Substitutions in a minibinder against transmembrane protein 256 homolog

The target was transmembrane protein 256 homolog from Pentapetalae: MPLSPLLPRPKLKRNQAMNPRLWHKVAAISGIAALGLGTYGSHGFKPNDPTYKQVWQTASLYHLVHTAALLAAPLTKHPNIFGGLLTAGIMAFSGTCYVVAYLEDRSYSRLAPFGGFAFIGAWASLLF

The starting minibinder was: SEIEELELEEKSLKQQIQQIKILLALLRVVIRLLKEYLKHTNDPEDKEFIKEILKTARFMSKLAKFHLKSLKKELKKVEKELKEAKKKSSQ

Predicted complex (target, then binder):
């Protein structure tokens, strides 16, 4: 029998590599959105109650910081856990805070704490 | 009052400037790490992927620098308006 049975097994890395490329695309889309929303918040967003400008700024800060972290997800041990939890955190925390600020209605903020826990979970996932 | 509104806007702009500076610092670290990974990666497919991530990080850094420059211009404008408003209120 030739050396065919001794050839390398199909690499499981190819299946894992598909997931890391997903998180790069998500990070790129999120980064464009974050910088655009941050620019809007600085120049175009003029709420009736100025306290909502602070809410928008908090949303923008968390969005930008965790998007930069999301860009590194393909290099982590568990890209789907890290990337998934960061994405969920961005949507639940920053997303609801943007909505709260734009509509000037704090009743929409009920998901924000769960976004914070998703962020904490993402960072904790790096320990394993 | 006009003075109070301008002071709130000044504080808001200073906070936004600090936030963008933090983002730029984080992106600088990310870019440095990506360059180091690129040096030690031999597989051509992985090398191209790391280059794609590096290009995205540099693009985000460029946009953040543009936003920072715009915020600094707006802060100077607000500080000038605040000085004028305080001058009028003292007469």
């Amino acid at each position: 029998m030739p050396l065919s049975p001794l050839l390398p097994r199909p690499k499981l890395k190819r299946n894992q590599a598909m997931n890391p490329r997903l998180w790069h695309k998500v990070a790129a889309i999120s980064g464009i959105a974050a910088l655009g929303l941050g620019t809007y918040g600085s120049h175009g967003f003029k709420p009736n109650d100025p306290t909502y400008k602070q809410v928008w700024q908090t949303a923008s800060l968390y969005h930008l910081v965790h998007t930069a972290a999301l860009l590194a997800a393909p290099l982590t041990k568990h890209p789907n856990i890290f990337g998934g939890l960061l994405t969920a955190g961005i949507m639940a925390f920053s997303g609801t805070c943007y909505v709260v600020a734009y509509l000037e209605d704090r009743s929409y903020s009920r998901l924000a704490p769960f976004g914070g826990f998703a962020f904490i979970g993402a960072w904790a996932s790096l320990l394993f | 009052s006009e003075i109070e509104e301008l002071e709130l806007e000044e504080k808001s702009l200073k906070q936004q400037i600090q936030q963008i500076k933090i983002l730029l610092a984080l992106l600088r670290v990310v870019i440095r790490l990506l360059k180091e990974y690129l040096k030690h990666t031999n597989d051509p497919e992985d090398k191209e992927f790391i280059k794609e991530i590096l290009k995205t990080a540099r693009f985000m850094s460029k946009l953040a620098k543009f936003h920072l420059k715009s915020l600094k211009k707006e802060l100077k404008k607000v500080e000038k308006e605040l000085k004028e408003a305080k001058k009028k209120s003292s007469q």

Every structure and outcome here came from computational prediction, not from laboratory measurement.

1. The starting design served as the first template, the best design so far. In its second helix, isoleucine 53 was changed to histidine and threonine 56 to serine. Ile53 had packed against target His24, Leu71 and Pro74; Thr56 had hydrogen-bonded to target His24 and touched Ala28 and Leu71. The modelled interaction got weaker, and the template stayed. No reliable binding arrangement emerged. Either substitution may have removed useful nonpolar surface.

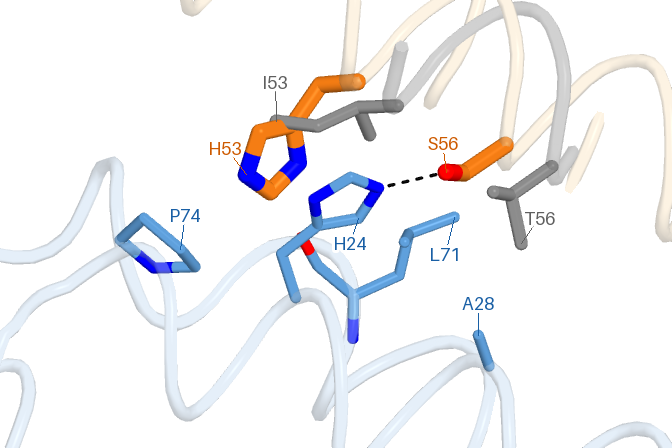
Isoleucine 53 to histidine and threonine 56 to serine, with old side chains gray, new ones orange, and target His24, Ala28, Leu71 and Pro74 blue. Throughout, dashed lines are the polar contacts of just the one model drawn; the description keeps to bonds found in a majority of the models.

2. This candidate changed serine 12 to aspartate in the first helix and phenylalanine 49 to methionine in the second. Ser12 had hydrogen-bonded to target Gln57, while Phe49 lay against target Pro20, Arg21, His24 and Pro74. Expected to be a weaker binder, the candidate was dropped. Its placement was uncertain; losing the broad aromatic ring was a plausible cause, though the substitutions were not separated.

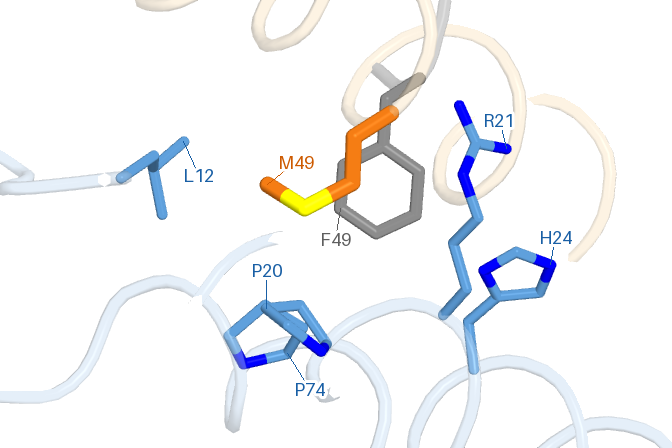
Phenylalanine 49 to methionine, beside target Pro20, Arg21, His24 and Pro74.

3. Glutamine 15 to threonine, in the first helix, accompanied serine 90 to asparagine, near the binder's end. Gln15 had hydrogen-bonded to target Gln54; Ser90 had no steady partner. The modelled interaction was essentially unchanged, so the template stayed. Thr15 only grazed target Gln57 and Asn90 stayed unengaged, suggesting that the hydrogen bond was dispensable.

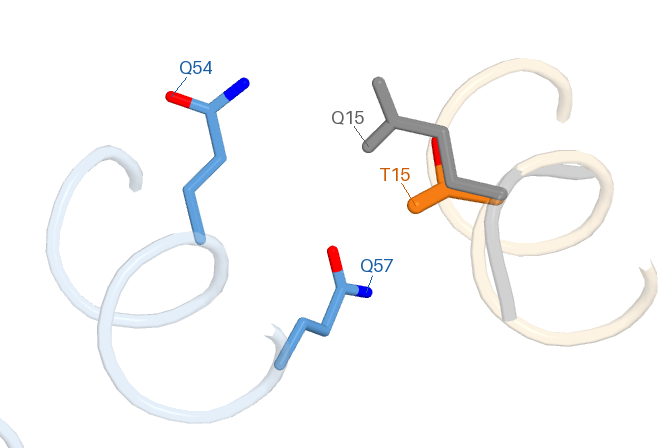
Glutamine 15 to threonine, near target Gln54 and Gln57.

4. Glutamine 16 to lysine, in the first helix, was paired with isoleucine 53 to methionine. Gln16 had hydrogen-bonded to target Ser42 and touched Gln57; Ile53 had met target His24, Leu71 and Pro74. Predicted binding stayed similar, and neither was kept. Lys16 hydrogen-bonded to target Ser60, and Met53 still touched target His24 and Pro74, so each may have roughly replaced what it removed.

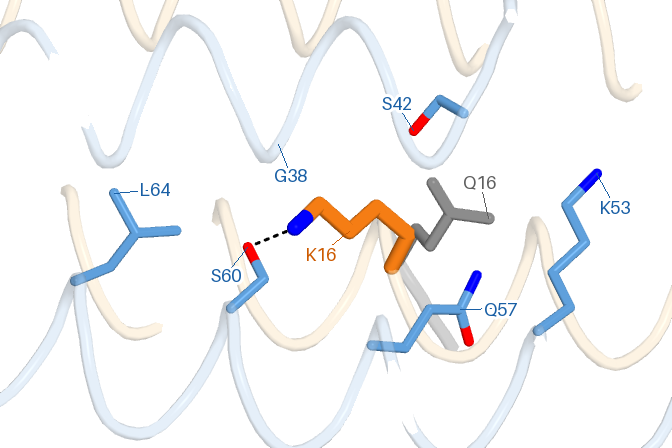
Glutamine 16 to lysine, with target Ser42, Gln57 and Ser60.

5. Next came tyrosine 37 to tryptophan in the first helix and glutamate 45 to glutamine in the second. Tyr37 had rested on target Leu75, and Glu45 had brushed target Arg21. The modelled interaction held level, leaving the template in place. Both contacts persisted, although binder Met60 lost target Gly31. The larger ring apparently added little.

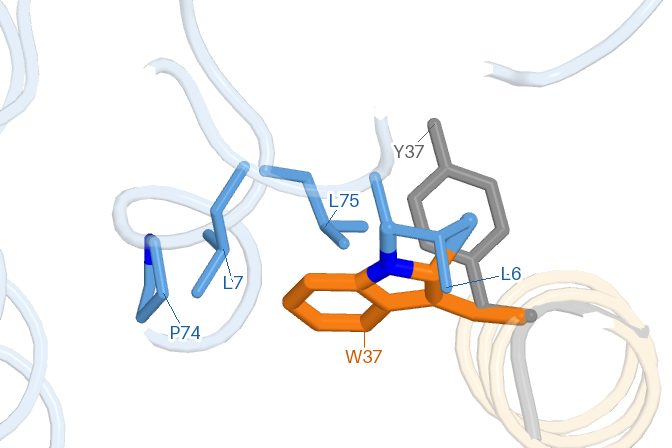
Tyrosine 37 to tryptophan, near target Leu6, Leu7, Pro74 and Leu75.

6. Glutamine 15 to isoleucine removed the binder's hydrogen bond to target Gln54. This candidate was expected to bind about as well as the template and was not kept. Ile15 skimmed target Gln57, binder Tyr37 gained target Leu7, and binder Met60 lost target Gly31. Position 15 again seemed tolerant.

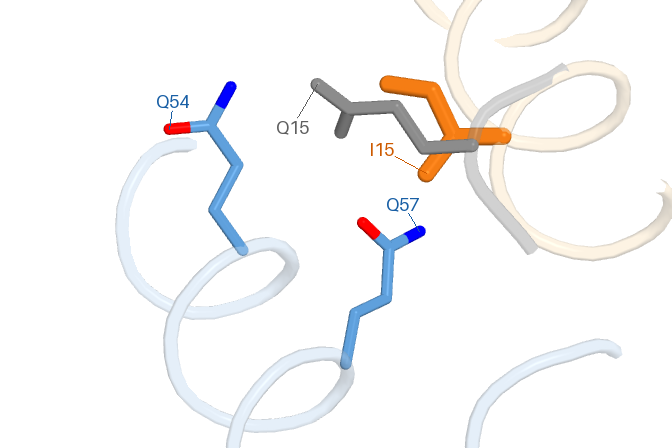
Glutamine 15 to isoleucine, near target Gln54 and Gln57.

7. Threonine 56 to phenylalanine replaced the binder residue that hydrogen-bonded to target His24 and sat against Ala28 and Leu71. A weaker binder was predicted, and the template stayed. The complex could not be modelled with confidence. Phenylalanine lacks a hydroxyl and was probably too bulky for this spot.

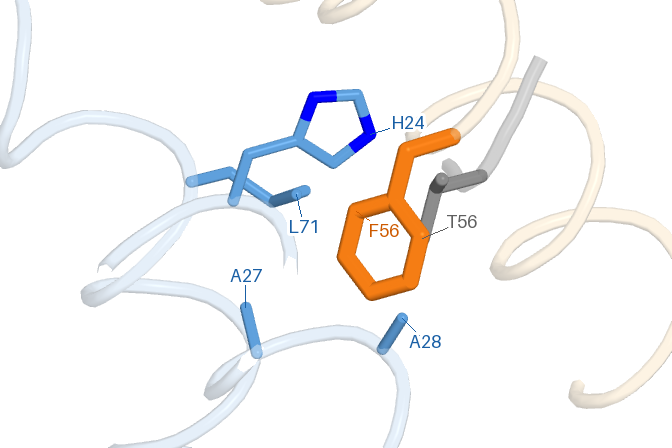
Threonine 56 to phenylalanine, among target His24, Ala27, Ala28 and Leu71.

8. Histidine 40 to glutamate altered a first-helix position without a lasting target contact. The modelled interaction hardly moved, and the template stayed. Glu40 found no steady partner either, which likely explained why its charge mattered little.

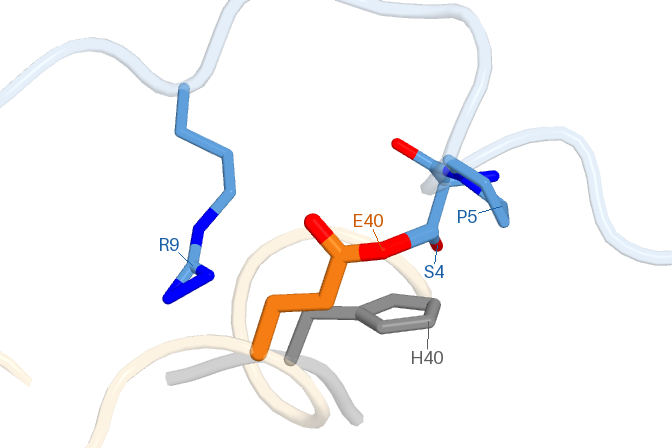
Histidine 40 to glutamate, with target Ser4, Pro5 and Arg9.

9. Serine 12 to aspartate was combined with glutamine 19 to asparagine, both in the first helix. Ser12 had hydrogen-bonded to target Gln57, and Gln19 had leaned on target Leu61. The modelled interaction got stronger, and this candidate became the template. Asp12 packed against target Lys53, formed a salt bridge with it, and made hydrogen bonds to target Gln57, one involving backbone. Asn19 still touched target Leu61. The charge pairing may have helped, but neither substitution was tested alone. In hindsight, losing binder Phe49 became the likelier problem in candidate 2.

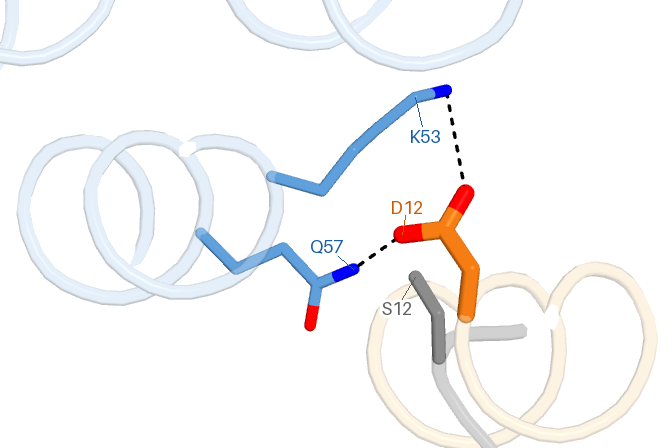
Serine 12 to aspartate, beside target Lys53 and Gln57.

10. Alanine 64 to valine enlarged a second-helix residue that made no steady target contact. The candidate was expected to be a weaker binder and was set aside. Val64 made none either, so contacts did not explain the result. Valine's poorer fit in helices was one possibility.

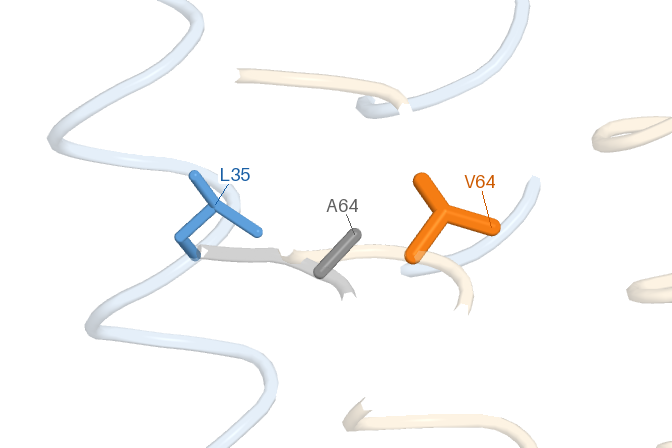
Alanine 64 to valine, with target Leu35.

11. In the second helix, alanine 57 was changed to methionine and histidine 67 to lysine. Ala57 had lightly touched target Leu71, and His67 had packed against target Thr39. The modelled interaction got much weaker, and both were discarded. No dependable arrangement was predicted. Crowding at position 57, loss of the ring at 67, or both could have been responsible.

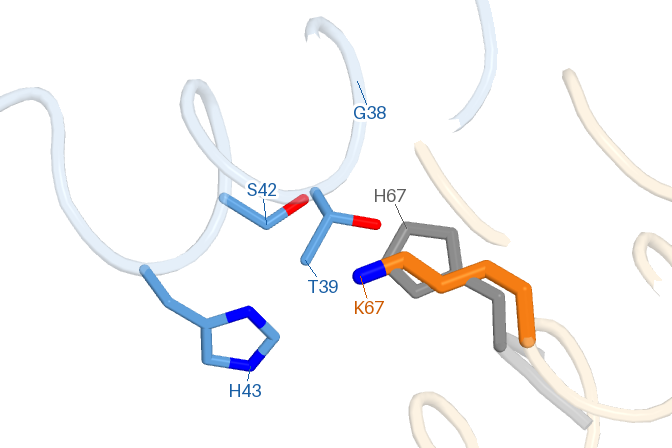
Histidine 67 to lysine, near target Gly38, Thr39, Ser42 and His43.

12. Glutamate 74 to histidine changed a second-helix residue that just reached target His43. Predicted binding was about the same, and the template stayed. His74 held no steady contact, suggesting that this fringe position contributed little.

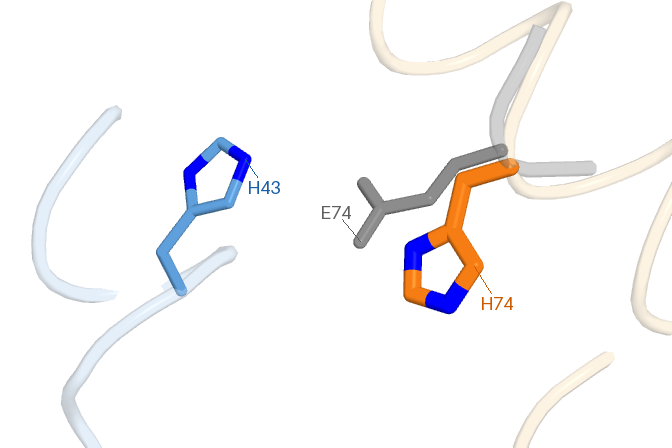
Glutamate 74 to histidine, with target His43.

13. Leucine 34 to tyrosine replaced a first-helix residue in slight contact with target Leu75. This candidate was expected to be a much stronger binder and became the template. Tyr34 hydrogen-bonded to the backbone of target Leu71 and packed against Ala72 and Leu75. Binder Leu26 gained target Ala68, while binder Ile53 and Thr56 lost target Pro74 and Leu71, respectively. Tyrosine probably suited the site because its ring covered nonpolar surface while its hydroxyl reached the backbone.

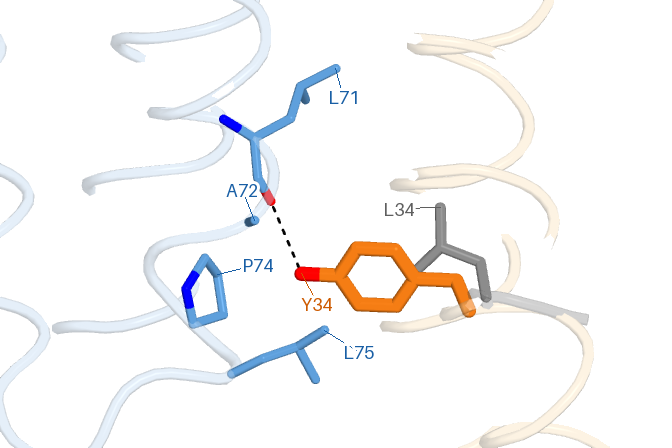
Leucine 34 to tyrosine, with the old binder overlaid on the new pose, beside target Leu71, Ala72, Pro74 and Leu75.

14. Glutamine 16 to aspartate shortened the binder side chain that hydrogen-bonded to target Ser42 and rested against Gln57. The modelled interaction got stronger, making this the template. Asp16 hydrogen-bonded to both residues. Binder Asp12 regained a backbone hydrogen bond with target Gln57, absent in the preceding template, but lost its salt bridge to target Lys53. The short carboxylate seemed to link these polar partners better than glutamine or lysine had.

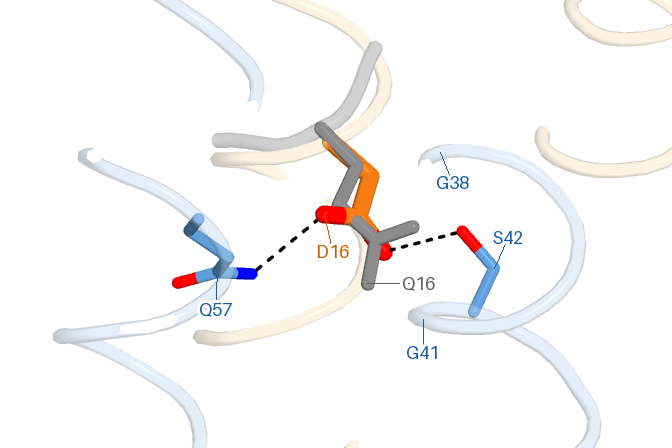
Glutamine 16 to aspartate, beside target Ser42 and Gln57.

15. Isoleucine 20 to phenylalanine enlarged a first-helix residue that grazed target Leu35 and Leu64. The modelled interaction remained comparable, and the template stayed. Phe20 packed against target Gly38 and Leu64, while binder His40 and His67 gained target Leu3 and His43, respectively. The added contacts brought no evident benefit, for reasons that were unclear.

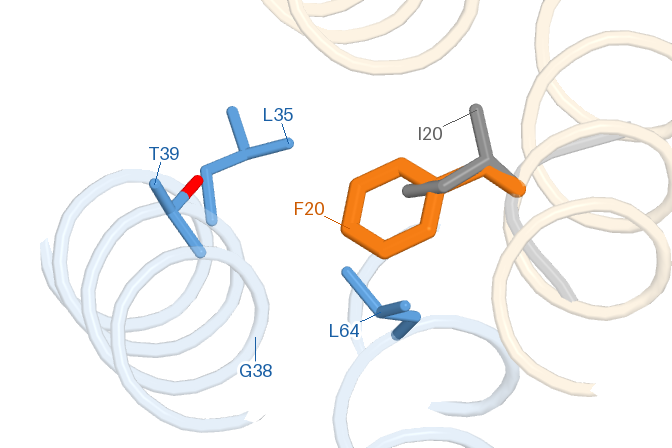
Isoleucine 20 to phenylalanine, among target Leu35, Gly38, Thr39 and Leu64.

16. Tyrosine 34 to aspartate was paired with leucine 71 to aspartate in the binder's second helix. Tyr34 had bonded to the backbone of target Leu71 and covered Ala72 and Leu75; the binder's own Leu71 had brushed target Ser42. A much weaker binder was predicted, and the template stayed. Asp34 scarcely reached target Leu75, and Asp71 only grazed target Ser42 and His43. Among other shifts, binder Ile53 regained target Leu71 and Pro74, but binder Asp16 lost its hydrogen bond to target Gln57. Losing the tyrosine probably mattered, given candidate 13, though Asp71 may have contributed.

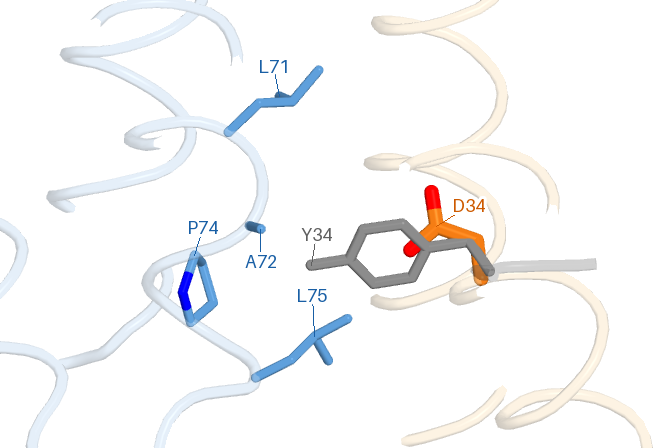
Tyrosine 34 to aspartate, beside target Leu71, Ala72, Pro74 and Leu75.

The best design was candidate 14, expected to be a much stronger binder than the start. It carried serine 12 to aspartate, glutamine 16 to aspartate, glutamine 19 to asparagine and leucine 34 to tyrosine: SEIEELELEEKDLKQDIQNIKILLALLRVVIRLYKEYLKHTNDPEDKEFIKEILKTARFMSKLAKFHLKSLKKELKKVEKELKEAKKKSSQ

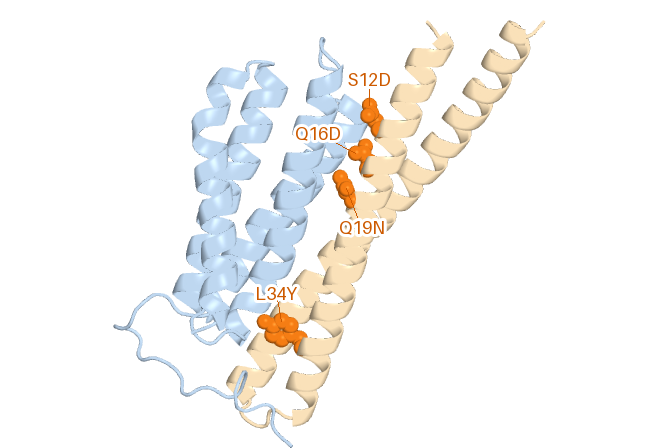
The final complex, with the target pale blue, the binder pale orange and the substituted side chains as orange spheres.

For this target, the predictions favored short polar side chains early in the binder's first helix: Asp16 bonding to target Ser42 and Gln57, and Asp12 with Asn19, adopted together, against target Lys53, Gln57 and Leu61. Further along, nonpolar binder Ile22, Leu23, Leu26 and Val30 covered the target's hydrophobic stretch from Leu61 to Leu71. The largest predicted gain came from tyrosine at position 34, which combined a ring for packing with a hydroxyl for the target backbone.

On the second helix, the predictions favored keeping aromatic Phe49, a nonpolar residue at 53 and small, hydrogen-bonding Thr56 around target His24. Binder Glu52 paired with target Arg21, Met60 and Leu63 covered target Leu35, and His67 met target Thr39. The predictions disfavored phenylalanine at binder position 56 and valine at 64, as well as the pairs His53 with Ser56, Asp12 with Met49, Met57 with Lys67, and Asp34 with Asp71. The substitutions tried at binder positions 15, 20, 37, 40, 45, 74 and 90 made little predicted difference.